Side-chain changes in a minibinder against a tautomerase domain protein

The surface covered by the binder was a helical stretch of the target and the loops and strands beside it, mixing hydrophobic side chains with polar and charged ones. The target was a 4-oxalocrotonate tautomerase domain-containing protein from Micrococcaceae, and the binder was a 91-residue design with three helices. All structures and binding effects here were computed, not measured.

Target sequence: MPHPYPQVLDVQVKDAKTKDTAISTAVQELIPEAVRSRTGISVTRRSITDFQVAVDVSVPCGEIHERVRI

Starting binder: SRMFREARRMWREVIRLVEGGKVSVRELIRLIKRFIRKAKRALREVRREIEEEPSAELEQMEFHLKEYLIFARYLLKRLRKRLAEEEAANN

At the start, the binder's third helix laid F63, E67, I70, F71 and Y74 along the target helix spanning D20 to V35. From its first helix, W11 and I15 reached the target loop at C61 and G62. Each candidate was made from the best design so far, the incumbent, and compared with it.

The first candidate changed E to A at position 67, and computed against the starting design it was negative for binding. The glutamate had hydrogen-bonded to target S24 and rested against V27 and I64. Alanine was probably too short to do either, and no reliable bound arrangement emerged.

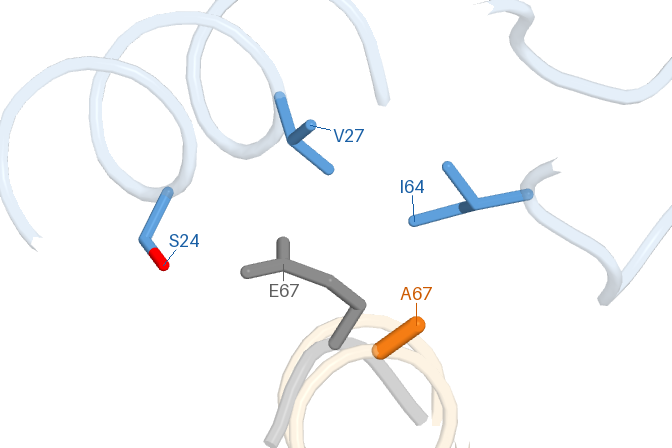
E to A at position 67 near target S24, V27 and I64, with the old side chain gray, the new one orange and target residues blue. Each close-up shows one of several predicted models, with close polar atoms joined by dashes; only those that persist from model to model count as bonds in the text.

Changing Y to R at position 68 was predicted to leave the binder holding the target less tightly. The tyrosine had only grazed target G62, and the variant could not be placed with confidence. So faint a contact did not explain the loss.

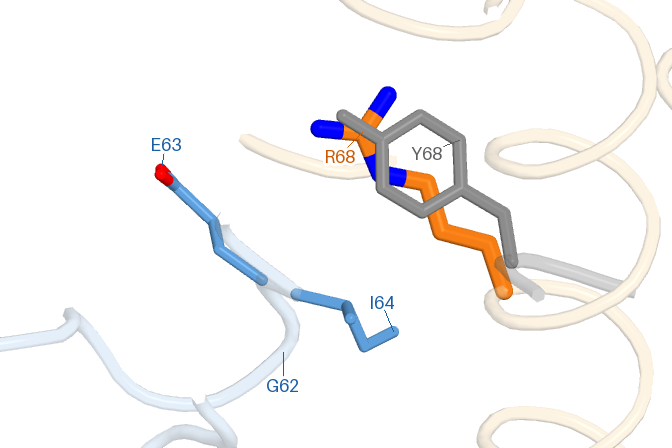
Y to R at position 68, with target G62, E63 and I64.

The candidate with I to V at position 15 and E to Y at position 67 showed far better predicted binding. In the first helix, valine kept target C61 but lost G62. Tyrosine gave up the hydrogen bond to target S24, lay against V27, I31, I41, G62, E63 and I64, and hydrogen-bonded to the E63 backbone. A ring filling this largely hydrophobic patch seemed the likelier cause, though the changes were not separated. Both were carried forward in the new incumbent.

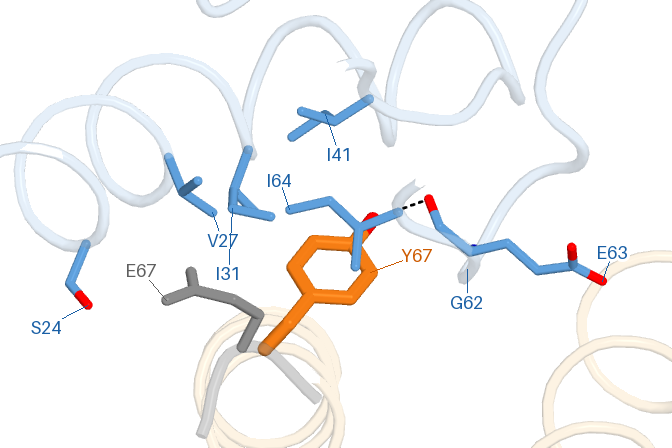
E to Y at position 67 among target S24, V27, I31, I41, G62, E63 and I64.

My read on W to L at position 11 with Y to N at position 67 was a large loss in predicted affinity. The tryptophan had covered target G62 and hydrogen-bonded to its backbone, which a leucine side chain cannot do, and asparagine offered little of tyrosine's surface. Either could have accounted for the uncertain placement that followed.

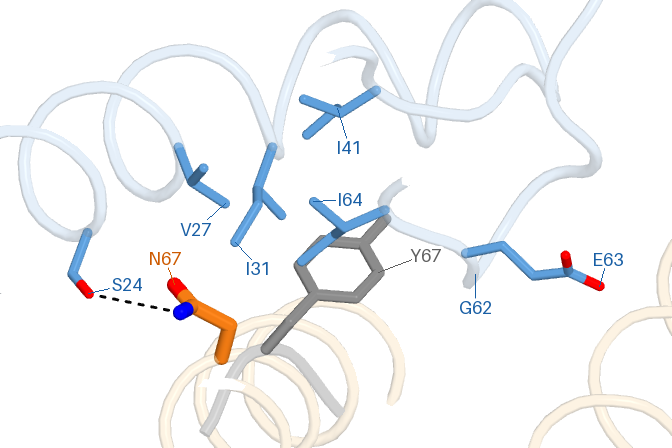
Y to N at position 67, with target V27, I31, I41, G62, E63 and I64.

For Y to R at position 67 with Y to F at position 74, the modelled outcome was a large loss of engagement. Arginine brought charge to the hydrophobic patch, while phenylalanine removed the hydroxyl from a ring that had met target I31, P32 and V35. The complex became unreliable. I suspected the arginine more, but neither change was tested alone.

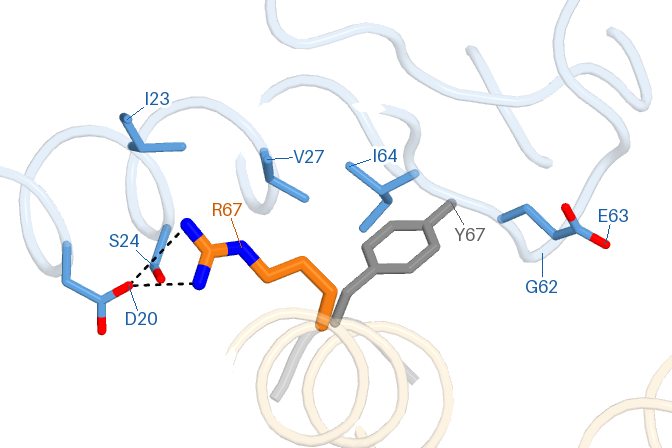
Y to R at position 67 near target I23, S24, V27, G62, E63 and I64.

Computed against the incumbent, F to M at position 63 was strongly negative for binding. Phenylalanine had sat against target I23, I64 and E66, and the methionine variant found no dependable fit. The flexible chain may have lost the ring's packing without offering anything in return.

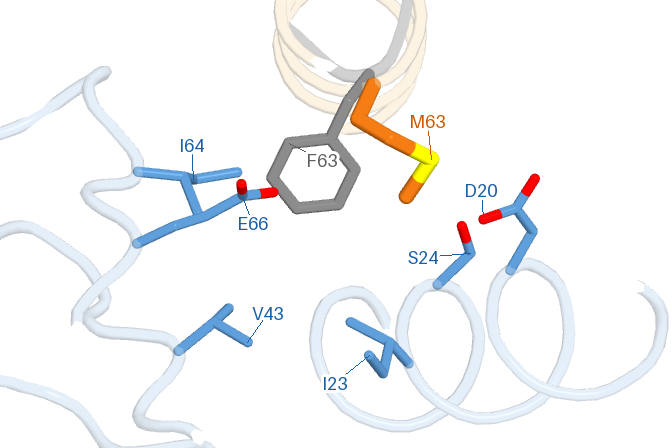
F to M at position 63, with target I23, I64 and E66.

Changing Y to P at position 67 probably left the binder gripping far less tightly, by prediction. The ring and its hydrogen bond to the target E63 backbone were gone, and no trustworthy complex formed. Proline may also have distorted the third helix.

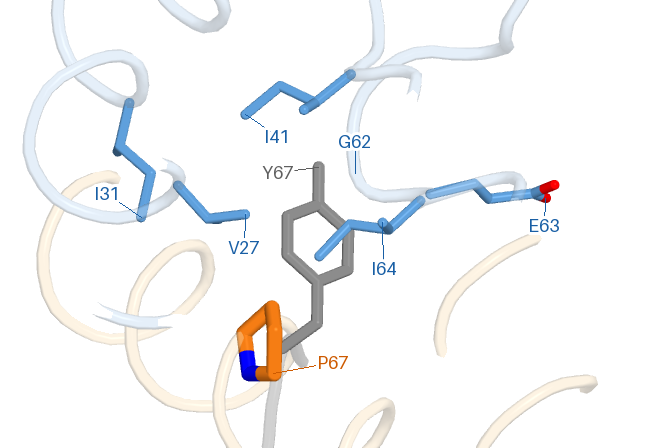
Y to P at position 67 beside target V27, I31, I41, G62, E63 and I64.

The variant with H to L at position 64 showed much poorer computed binding. Histidine had hydrogen-bonded to the backbone of target I64, whereas leucine only brushed that residue, and binder Y67 lost target I41. An exposed backbone group plausibly suited a polar neighbor better than a hydrocarbon.

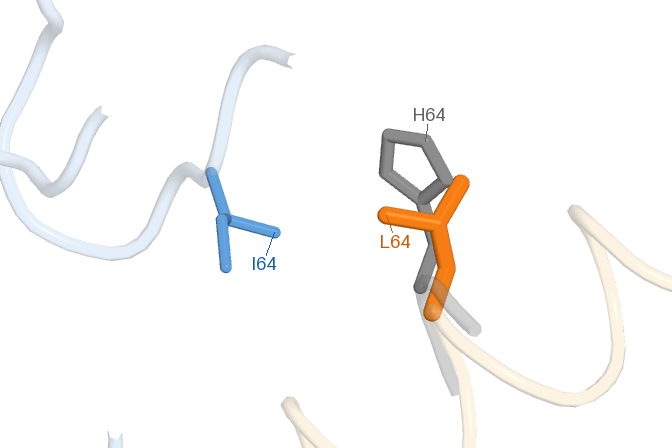
H to L at position 64 next to target I64.

I read F to V at position 71 as a large drop in predicted affinity. The ring had bridged target I31 and V35 on the helix and C61 and G62 on the loop. Valine was presumably too short to span that gap, and the binder's position became uncertain.

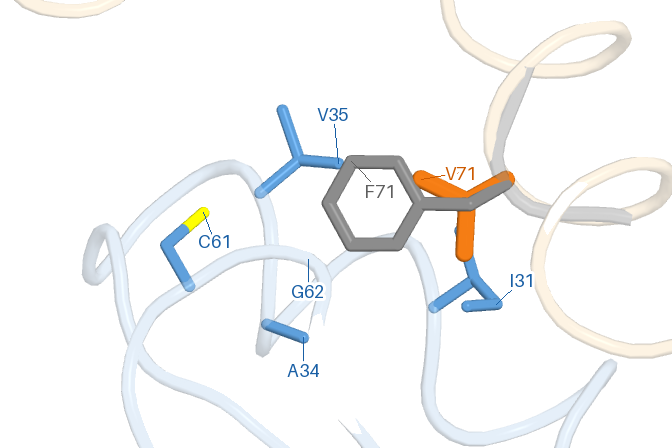
F to V at position 71, with the variant laid onto the earlier design's pose near target I31, V35, C61 and G62.

The predicted outcome of I to Q at position 70 was an improvement in engagement. Isoleucine had leaned on target Q28 and I31. Glutamine instead hydrogen-bonded to Q28 and to both the side chain and backbone of S24, suggesting that its amide matched this polar side of the target helix. The change was kept, and this candidate became the incumbent.

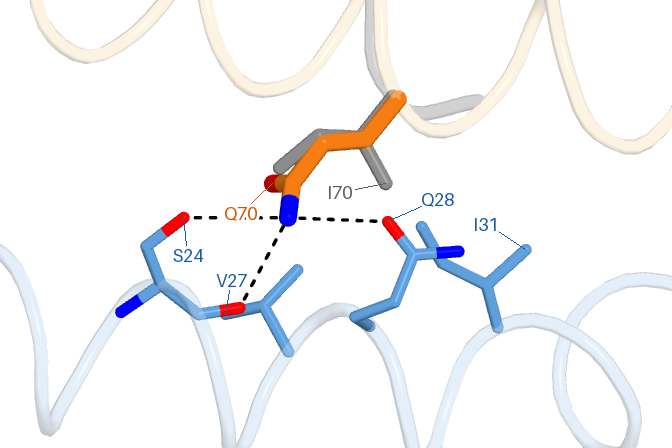
I to Q at position 70, with target S24, V27, Q28 and I31.

Computed against that incumbent, F to R at position 63 with E to I at position 87 was flat for binding. Arginine traded the ring's packing for a salt bridge to target E66, while position 87, late in the third helix, made no lasting contact either way. Binder Y67 gained a hydrogen bond to target E66 but lost I31, I41 and G62, and binder R12 paired with target E63. Gains and losses apparently cancelled, and neither change was kept.

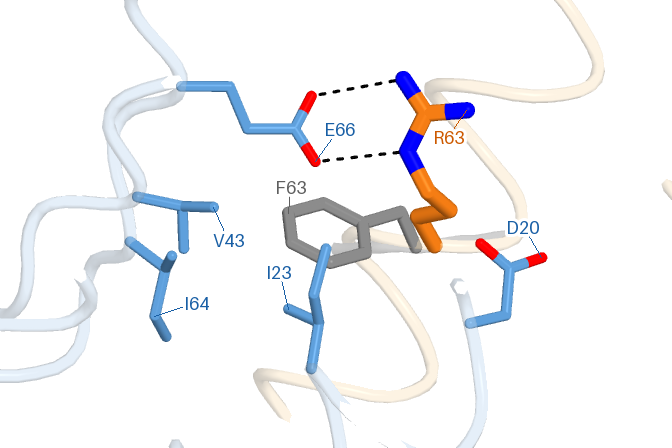
F to R at position 63 near target D20, I23, I64 and E66.

Changing Q to V at position 70 was expected to leave the binder attached far less tightly. Valine touched target Q28 and I31, as isoleucine had, but could not make glutamine's hydrogen bonds. Binder F63, Y67 and F71 also lost target E66, I41 and C61, respectively, which suggested that the effect spread along the helix.

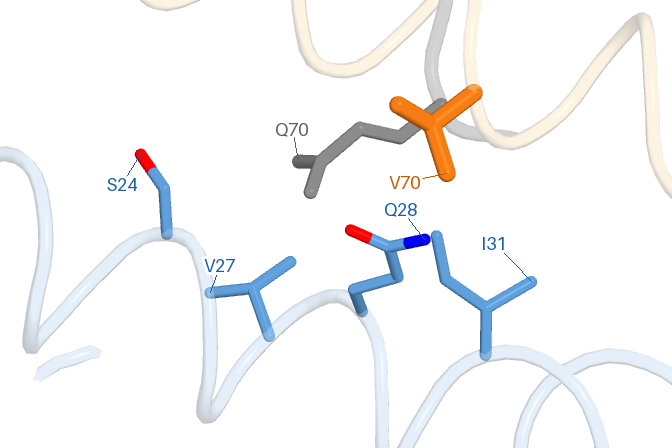
Q to V at position 70 beside target S24, V27, Q28 and I31.

The variant with L to F at position 75 showed poorer modelled binding. Both side chains met target V35, but contacts shifted elsewhere. Some formed, such as binder F71 with target A34, while binder F63 lost target I23, Y67 lost I31 and H64 lost its hydrogen bond. The bulkier ring may have nudged the helix out of its seat.

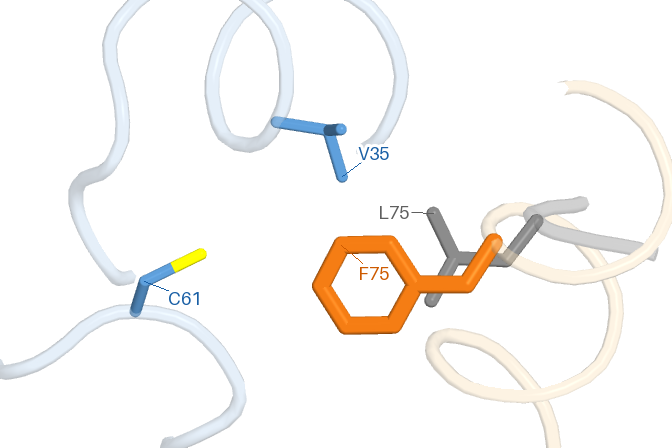
L to F at position 75, with target V35 and C61.

My read on E to F at position 19 with A to L at position 39 was no real difference in predicted affinity. In the first helix, phenylalanine replaced a backbone hydrogen bond involving target R38 with packing against V35, R38 and C61, perhaps an even trade. Position 39, in the second helix, stayed clear of the target. The incumbent was retained.

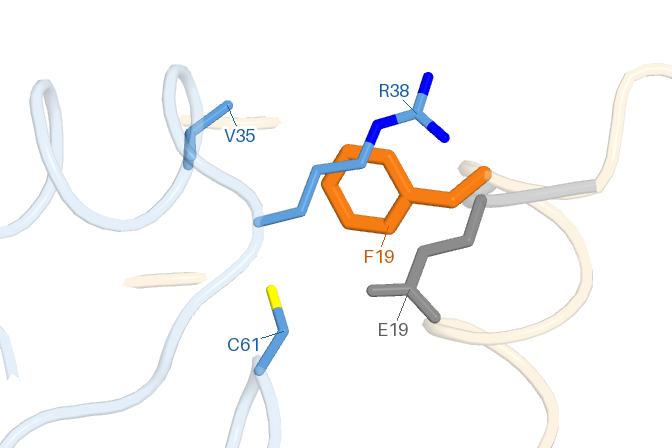
E to F at position 19 near target V35, R38 and C61.

For V to T at position 25, the computed outcome was no change in engagement. Neither side chain made persistent target contact from the second helix, so the added hydroxyl presumably had nothing there to act on.

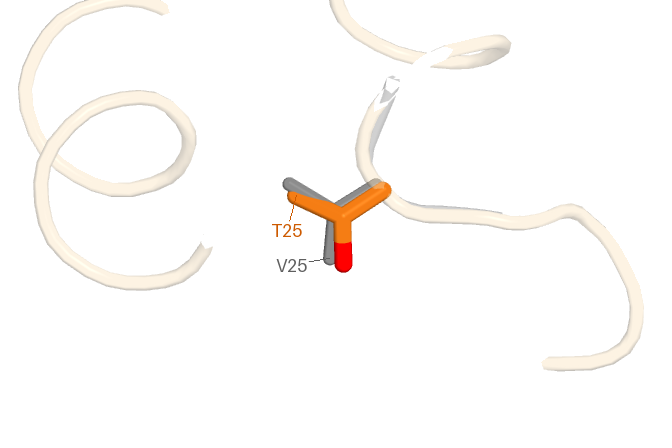
V to T at position 25, with no target residue close enough to be drawn.

Computed against the incumbent, E to F at position 19 with Y to W at position 68 was flat for binding. Phenylalanine again reached target V35, R38 and C61, and tryptophan, like tyrosine, only skimmed G62. Binder V15 lost target C61, F71 lost I31 and H64 lost its hydrogen bond, possibly offsetting the new packing. Neither change was adopted.

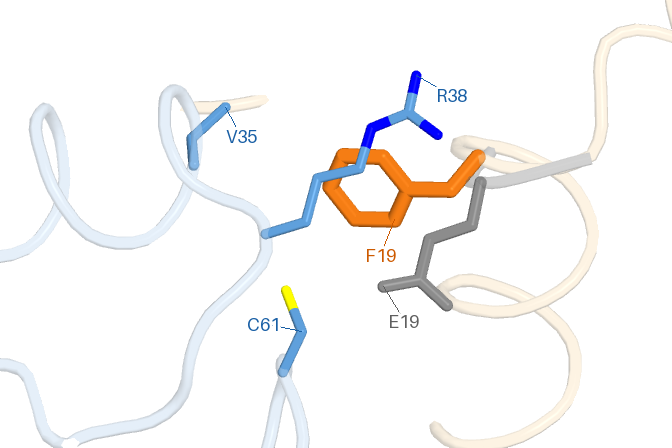
E to F at position 19, with target V35, R38 and C61.

Changing F to R at position 63 on its own was predicted to leave the binder holding about as tightly. The salt bridge to target E66 returned, probably compensating for the ring in a way methionine could not. Binder Y67 gained a hydrogen bond to target E66 and F71 reached A34 and I41, while Y67 lost I31 and I41. Binder H64 again lost its hydrogen bond without a net penalty, so that bond alone seemed unlikely to explain the leucine result at position 64.

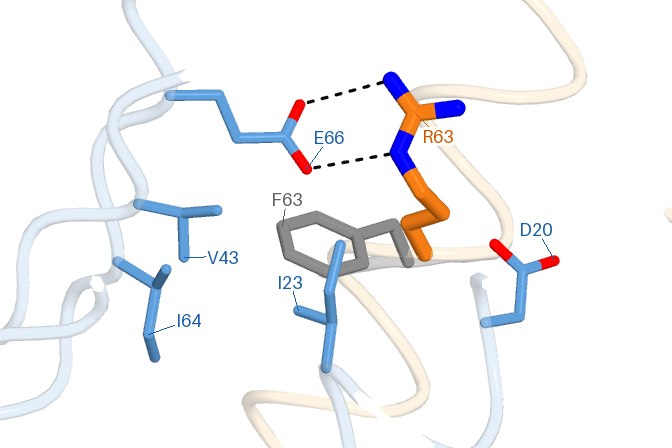
F to R at position 63 alongside target D20, I23, I64 and E66.

The best design overall carried I to V at position 15, E to Y at position 67 and I to Q at position 70. It was predicted to bind far better than the start, with a confidently modelled interface.

Final binder: SRMFREARRMWREVVRLVEGGKVSVRELIRLIKRFIRKAKRALREVRREIEEEPSAELEQMEFHLKYYLQFARYLLKRLRKRLAEEEAANN

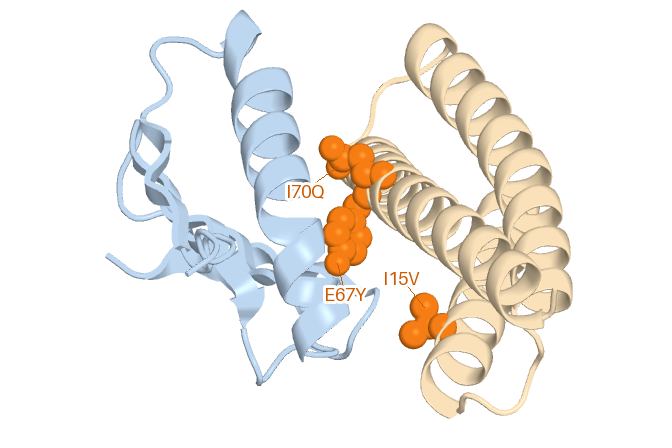
The whole final complex, with the target pale blue, the binder pale orange and the side chains that differ from the start shown as orange spheres.

The predictions favored an interface carried by the binder's third helix, with tyrosine at 67 filling the patch around target V27, I31, I41 and I64, and phenylalanine at 71 bridging the target's helix and loop. Position 70 did best with a long hydrogen-bonding side chain for target S24 and Q28. Position 63 accepted a phenylalanine ring or an arginine paired with target E66. Binder W11 against target G62 and Y74 against I31, P32 and V35 completed the interface, though neither was changed alone.

The predictions argued against alanine or proline at 67, and less directly against asparagine or arginine there. They also disfavored valine at 70 or 71, methionine at 63, leucine for histidine at 64, arginine at 68 and phenylalanine for leucine at 75. The changes tried at 19, 25, 39 and 87 brought no apparent benefit.